# Side-chain swaps in a minibinder for a cytidyltransferase-like protein

The target is a cytidyltransferase-like domain-containing protein from Onchocercidae.

Target sequence: MDDIALLVIGPKFMQDIGILLASISKTITNKLYVRVAAELDLFEVLSQVYMEGSRVCDTLDIRIIIDDSRERTFKTIISEDKTIECNRTIEKSYDAVVLGGTFDRLHNGHKLLLSRAVMAASERIICGITCGDMIKSKISNDLAELQSIRREDFFSPHVNFALASLN

Starting binder: MSELERIIEERVEEALRIARQLLEFLPEEDGDEDVEIEELKIRAELINDGGRYILMVTIEVEINGTRYEGLFLFDIFRV

The two are predicted to dock like this:
């Protein structure tokens, strides 16, 4: 399959994420889902994946699976070891996270920001859209995808995700 | 002060204003108790992300024992 794949990052793949992503982008052209071994620092790996992805395969849509206790089926799975455990407990340090900034064209920096918010917030995420953002529907689609990933991470999801229009 | 430094300062101030507005939208459990800001940290980083510059501003605040984080991203490409 050359369209969609799952990448599982363990300690070996962690050593050179840029070379790994460049190689993967030769055959995976649309979307790459990424899971990270539970023994690794999730945000550190996510930061590297998004930064390296922007540098070496900017057109590949990289989506991080933060926690997925439910089975998913992928036709193509790229893993250094089939026994890697990815499920983890994420300690949420903040009751609420608020997001803002320039949202007229989403890129990997925004995905990293949203991933941090999902990892950090126990109760609420509010994304502020300033007056003049012309692509709210695109932002809503990206946020809905992150909410879908987050919903799969929680059996009792209580984190509310909202957009707020600011003047 | 350089033009870049001025832009960064302006965006940090913008992030603080937005964070206050968004935090005021959050429901409060005990109504209008006295506001006590116990911890406020602000960090700004300029990052080269695939040939573009982005400014990431992180605001961490504790208000009346409740912890909040503000995460802001500004594209900086008009320098």
């Amino acid at each position: 399959m050359d369209d969609i794949a799952l990448l599982v990052i363990g300690p070996k793949f962690m050593q050179d994420i840029g070379i790994l992503l460049a190689s993967i982008s030769k055959t995976i052209t649309n979307k790459l889902y990424v899971r990270v071994a539970a023994e690794l620092d999730l945000f550190e790996v996510l930061s590297q994946v998004y930064m390296e992805g922007s540098r070496v395969c900017d057109t590949l849509d990289i989506r991080i699976i933060i926690d997925d206790s439910r089975e998913r089926t992928f036709k193509t799975i790229i893993s250094e070891d089939k026994t890697i455990e990815c499920n983890r407990t994420i300690e949420k340090s903040y009751d609420a996270v608020v997001l803002g900034g320039t949202f007229d064209r989403l890129h990997n920096g925004h995905k990293l920001l949203l991933s941090r918010a999902v990892m950090a917030a126990s109760e609420r995420i509010i994304c502020g859209i300033t007056c003049g953002d012309m692509i709210k529907s695109k932002i809503s689609n990206d946020l809905a995808e992150l909410q879908s990933i987050r919903r799969e991470d929680f059996f009792s999801p209580h984190v509310n995700f909202a957009l707020a229009s600011l003047n | 002060m350089s033009e870049l430094e001025r832009i960064i300062e302006e965006r940090v101030e913008e992030a603080l204003r937005i964070a206050r507005q968004l935090l005021e939208f959050l429901p409060e459990e005990d109504g209008d108790e006295d506001v006590e800001i116990e911890e406020l940290k602000i960090r700004a980083e300029l990052i080269n992300d695939g040939g573009r510059y982005i400014l990431m501003v992180t605001i961490e605040v504790e208000i009346n024992g409740t912890r909040y984080e503000g995460l802001f991203l500004f594209d900086i490409f008009r320098v």

Every structure here is a computed model, and every binding outcome is a prediction drawn from those models rather than a measurement.

## L71->E + F72->L + F74->L

Relative to the starting design, these swaps made a far poorer predicted binder. All three fell on the binder's third strand, which paired with the target's backbone. L71 had nestled among the target's V97, L99, L113, R116 and A117, while F72 and F74 covered target residues L99 to G101. The variant had no reliable placement. Burying a charge in that largely greasy pocket probably hurt, though the smaller neighbors may share the blame.

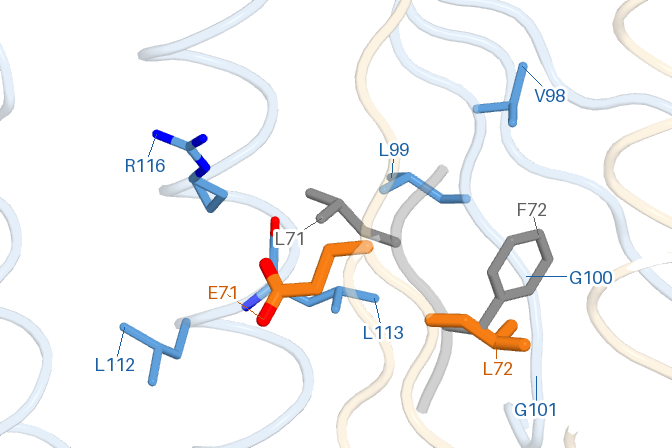
L71->E and F72->L on the earlier pose near target L99, G100 and L113, with old side chains gray, new ones orange and target residues blue. In every panel, a dashed line is a polar contact in that particular model; only those that persist from model to model count as bonds in the text.

## A19->K + P27->S + R67->M

The starting design was predicted to outperform this variant by a wide margin. In the binder, helix residue A19 had grazed target V98, loop residue P27 had touched target R124, and strand residue R67 had lain against target Y94. No convincing complex emerged. Lysine may have crowded the space beside V98, but the cause was not isolated.

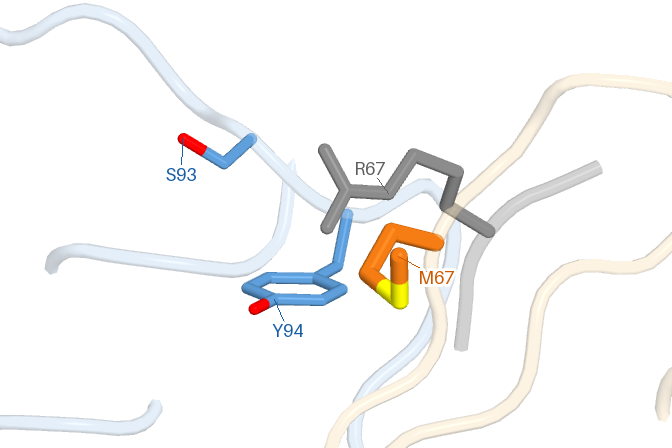
R67->M laid onto the earlier pose, beside target S93 and Y94.

## P27->K + R52->D + E60->N

The binder bearing these swaps was predicted to stick about as well as the starting design, which stayed the working design. Position 27 lost its contact with target R124, and loop position 52 no longer put a positive charge near target R105. On the second strand, N60 preserved glutamate's hydrogen bond to target Y94, suggesting that a charge was unnecessary there.

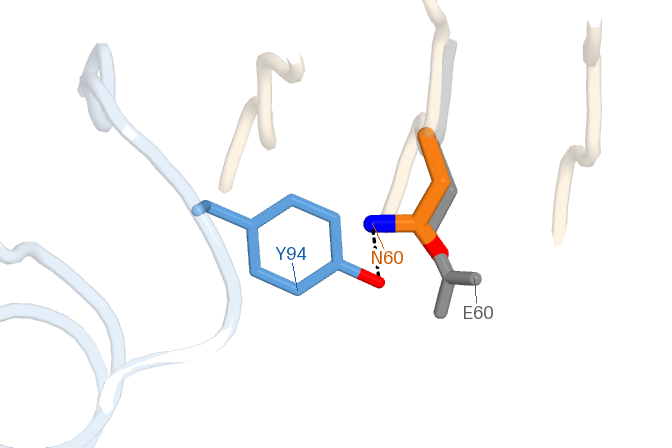
E60->N next to target Y94.

## R52->L + R67->H + L73->Q

This variant bound far more weakly in the prediction. The binder's L73 had fitted against target H107, G109, H110 and L113. Glutamine retained the backbone hydrogen bonds but lost both histidines, plausibly because a polar amide suited that niche less well. The binder's H67 maintained strand pairing, while L52 only skimmed target H107.

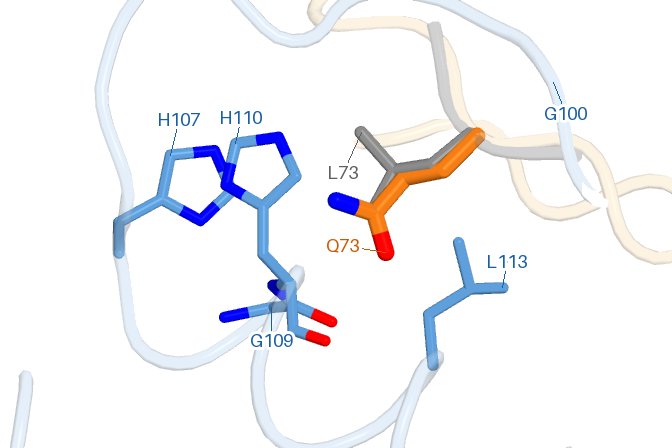
L73->Q among target H107, G109, H110 and L113.

## L22->F + E69->R

With this pair, predicted binding weakened. On the binder's helix, F22 reached target I126 but gave up leucine's contacts with G128 and L166. Its helix neighbors I18 and F25 also lost their hold, as if the larger ring had wedged them away. On the third strand, R69 forfeited the salt bridge to target R116, although the binder's E45 formed one instead.

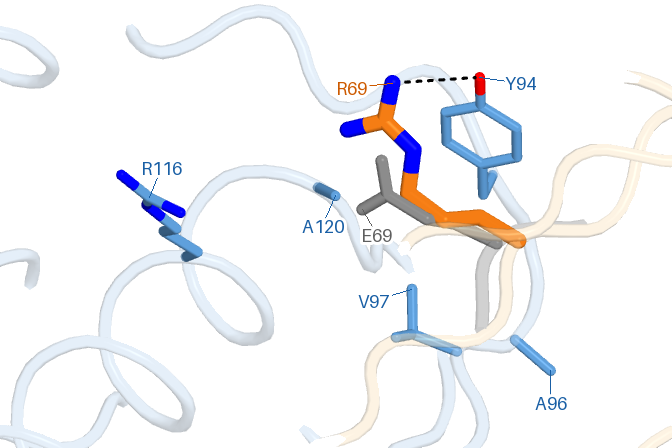
E69->R near target Y94, V97 and R116.

## L22->H + L26->V + G70->S

Predicted engagement of the target fell sharply with these swaps, and the binder shifted position. H22 lost target L166, while the shorter V26 left the patch that leucine had covered on target A96, R124 and I126. The binder's I18 and F25 disengaged too. S70, like glycine, hardly met target V98, so the loss more likely came from the helix and its adjoining loop.

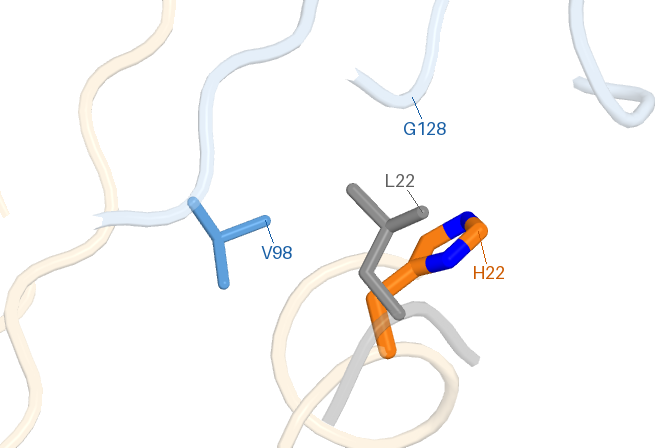
L22->H near target V98 and G128, with the old binder laid onto the new pose.

## F25->Y + L71->R

Compared with the working design, this pair gave a much poorer predicted binder, with no dependable binding arrangement. The binder's F25 had rested on target A164, and tyrosine added only a hydroxyl. Arginine at 71 seems the likelier problem, since it brought a long, positive side chain to a hydrophobic pocket bordered by target R116.

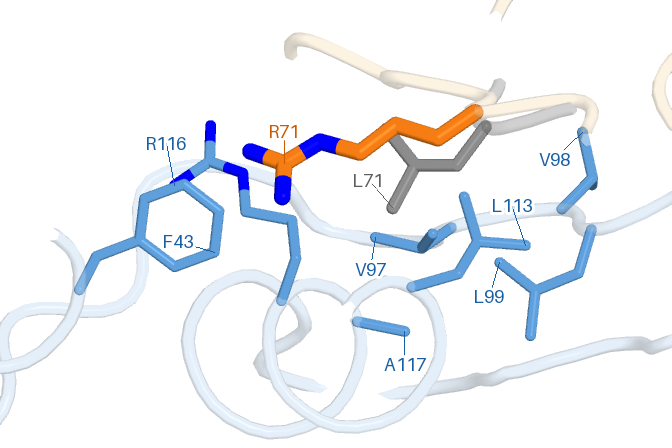
L71->R laid onto the earlier pose, near target V97, L99, L113 and R116.

## M56->F + R67->K

This variant was predicted to outperform the working design, and it took over that role. On the binder's second strand, M56 had only brushed target L113, whereas phenylalanine settled against both L112 and L113. K67 kept arginine's contacts with target Y94 and D95, and the binder's D75 gained a hydrogen bond to target T102. Fuller coverage of the two leucines is an appealing explanation, though neither swap was tested alone.

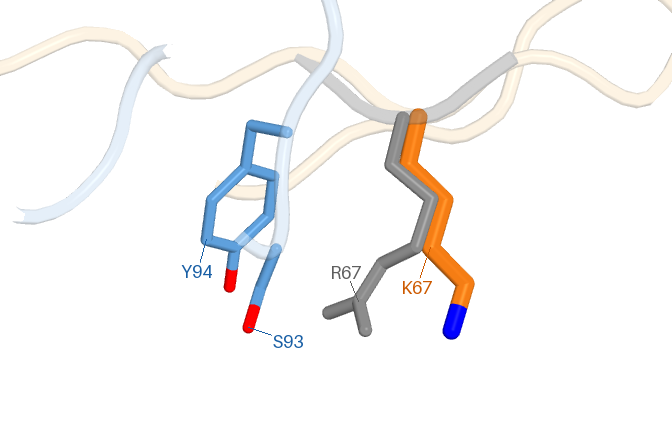
R67->K beside target S93 and Y94.

## R52->L + F56->N + D75->T

The binder carrying these swaps was expected to stick far worse than the new working design. Small, polar N56 abandoned target L112 and L113. T75, on the third strand, lost aspartate's hydrogen bonds to target T102 and H107. The binder's R52 and I54 had also leaned on H107, and both contacts vanished, so the damage could have had several sources.

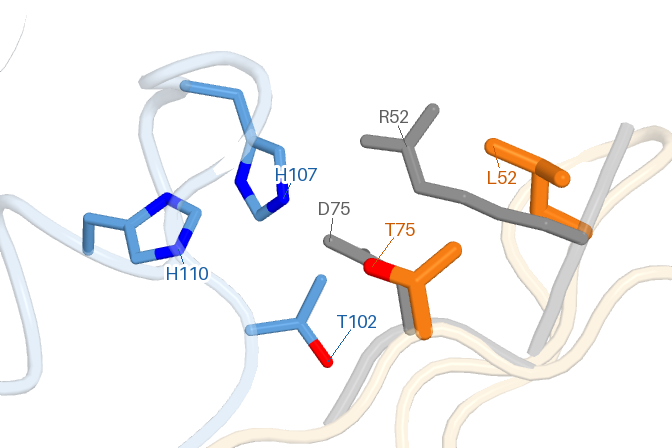
D75->T and R52->L near target T102, H107 and H110.

## D49->E + L71->I

Here the modeled binding was weaker. The binder's longer loop residue E49 reached target M51 and hydrogen-bonded to target S54. Meanwhile, I71 kept most of leucine's contacts but missed target A117, and the binder's D75 lost a hydrogen bond to target T102. Isoleucine branches closer to the backbone, so the pocket may be sensitive to shape as well as greasiness.

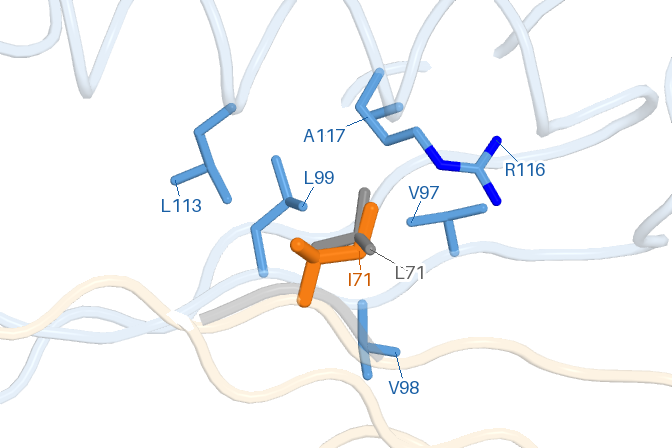
I71 from the L71->I swap among target V97, L99, L113 and A117.

## R52->L + F74->I

With these swaps, predicted binding dropped steeply and no trustworthy complex formed. The binder's R52 had touched target H107, and F74 had lain over target G101. A flat ring may cover a glycine's exposed backbone better than a branched side chain can. However, R52->L had also appeared in earlier heavy losses, so it remained a suspect.

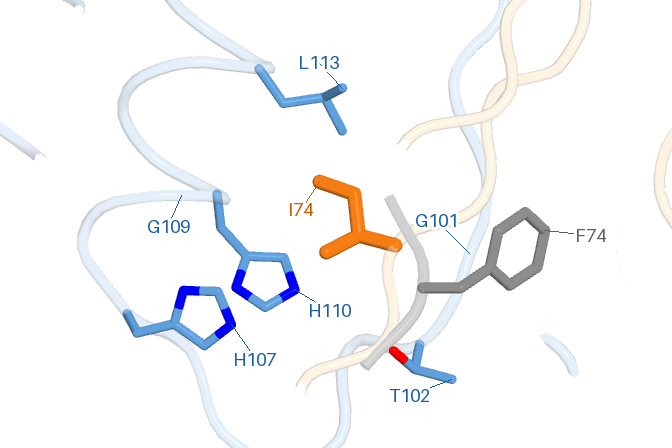
F74->I laid onto the earlier pose, near target G101 and T102.

## F72->K + L73->P

Modeled engagement of the target waned dramatically, leaving no credible placement. The binder's L73 had made backbone hydrogen bonds to target G100 and T102. Proline lacks the amide hydrogen used in strand pairing and probably disrupted it. Lysine at 72 also put a charge where phenylalanine had covered target L99 and G100.

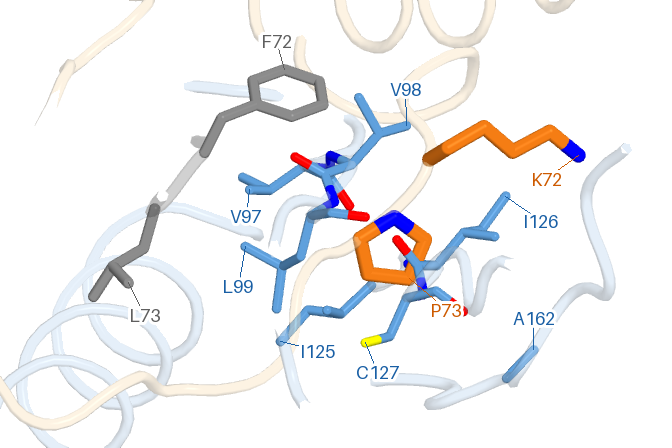
L73->P and F72->K laid onto the earlier pose, with target V97, V98, L99 and I126.

## R52->E + F74->W

Relative to the working design, this pair made a poorer predicted binder. E52 let go of target H107. W74 still covered target G101, but the binder's F72 lost target L99 and D75 lost a hydrogen bond to target T102. The bulkier ring may have nudged its strand neighbors out of place.

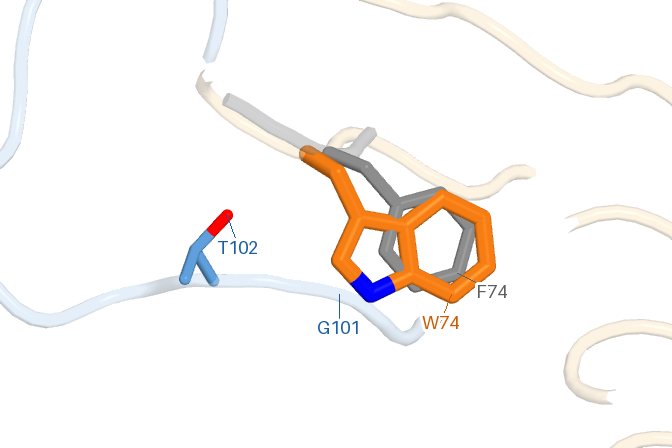
F74->W beside target G101 and T102.

## K67->E + E69->R

This variant was predicted to roughly match the working design, which was retained. Both new side chains touched target Y94, but backbone bonds to target D95 and A96 disappeared, along with a few peripheral contacts. The binder's E45 again took over the salt bridge to target R116, perhaps compensating. That tolerance hinted that L22->F had been the costlier partner in the earlier E69->R variant.

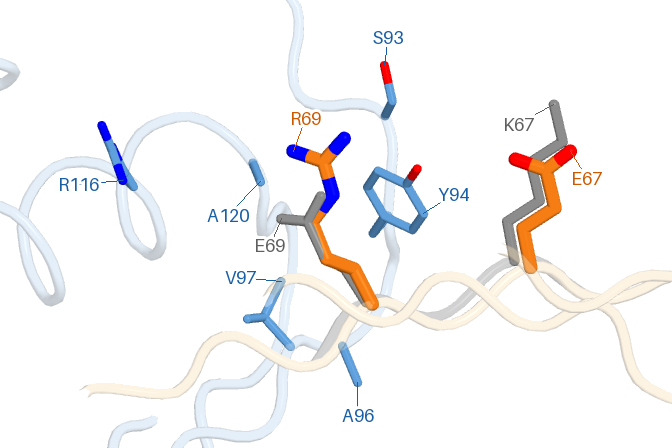
E69->R and K67->E near target Y94, A96 and R116.

## I47->Y + E60->D + E69->L

The binder with these swaps was predicted to stick better, and it became the working design. L69 kept the backbone bonds to target A96 and V98 and added a hydrophobic contact with V97, while the binder's E45 paired with target R116. Y47, on the first strand, still touched target M51, and D60 still hydrogen-bonded to target Y94. Leucine plausibly extended the greasy core while the charge pairing moved elsewhere, but the gain belongs to the trio.

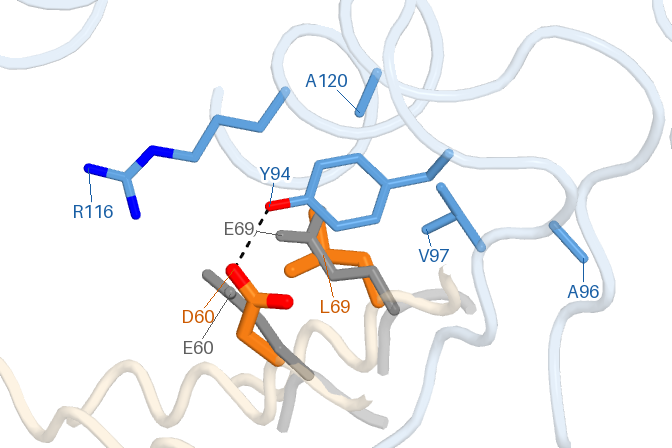
E69->L and E60->D near target Y94, V97 and R116.

## I18->F + L22->I + L71->M

This combination bound more weakly in the prediction. On the binder's helix, F18 lost target L166 and I22 held only target V98, while nearby L26 slipped off target I126. M71 preserved strand pairing but lost target V97 and L113. Every replacement was hydrophobic, which again pointed to shape.

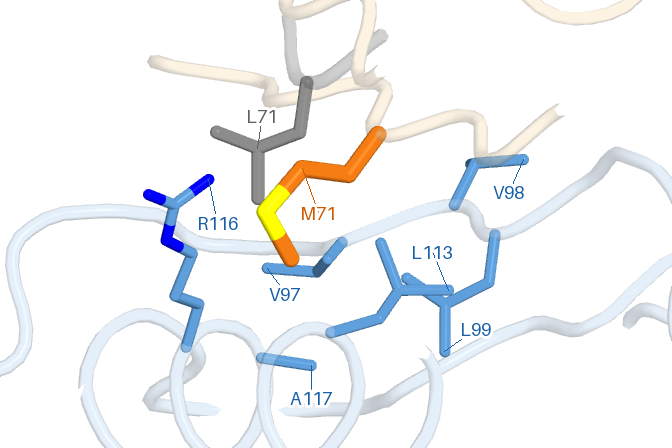
L71->M among target V97, L99, L113 and R116.

## I54->V + L73->Y

With these swaps, predicted binding weakened greatly. The binder's I54, on the second strand, and L73 had both touched target H107, and neither replacement did. Y73 kept its backbone bonds and its other neighbors. Together with the glutamine variant, this suggested that leucine's fit against H107 mattered, although position 73 was never changed alone.

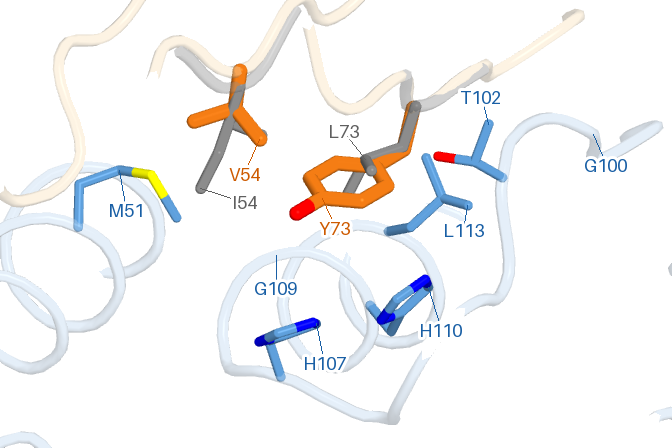
L73->Y and I54->V near target M51, H107, H110 and L113.

## I18->E + G70->A

Predicted engagement was essentially unchanged, and the working design stayed in place. The binder's E18 still touched target L166, perhaps through the nonpolar stem of its side chain. A70 remained at the fringe of target V98, so a methyl group seemed tolerable there.

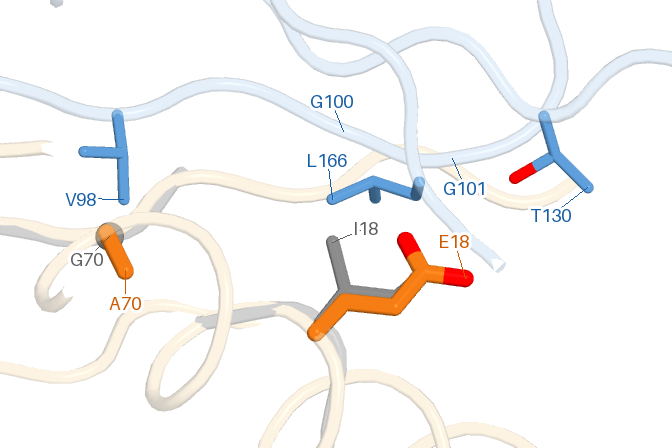
I18->E and G70->A near target V98 and L166.

## The final design

The best design carried I47->Y + M56->F + E60->D + R67->K + E69->L. It was predicted to bind better than the starting design, with a confidently modeled interface.

Final binder: MSELERIIEERVEEALRIARQLLEFLPEEDGDEDVEIEELKIRAELYNDGGRYILFVTIDVEINGTKYLGLFLFDIFRV

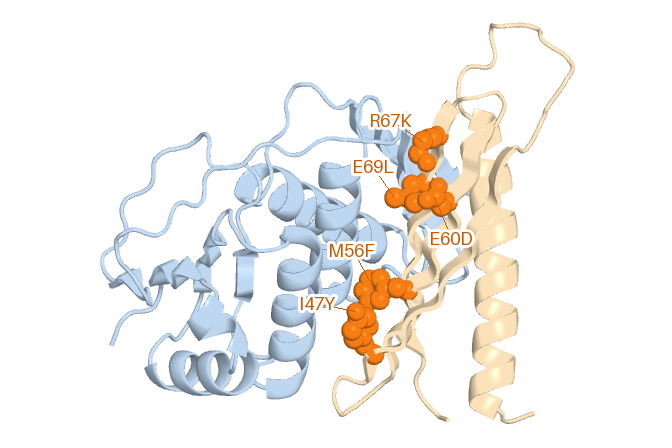
The final complex, with the target pale blue, the binder pale orange and side chains that differ from the start as orange spheres.

## What this target wants

The predictions favor a binder whose third strand pairs with the target's backbone from D95 to T102. Along that strand, they favor leucine at 71 for the pocket around target L99 and L113, leucine at 73 beside target H107, and phenylalanines at 72 and 74 over the target's glycines. The binder's D75 supplies a hydrogen bond to H107.

Around this core, the favored design places F56 against target L112 and L113 and L69 against target V97, leaving the binder's E45 to pair with target R116. The binder's L22 and L26 cover the patch around target V98, I126 and L166. Position 60 appears to need only a polar partner for target Y94, and positions 18 and 67 accept either charged or, at 18, hydrophobic side chains.

Because swaps came in groups, the warnings are inferences. The predictions argue against charges at binder positions 71 and 72, proline in the pairing strand, a small polar residue at 56 and leucine at 52. Even hydrophobic replacements at 22, 71 and 74 appeared only in weaker predicted binders, so this surface seems to reward a close fit more than added bulk.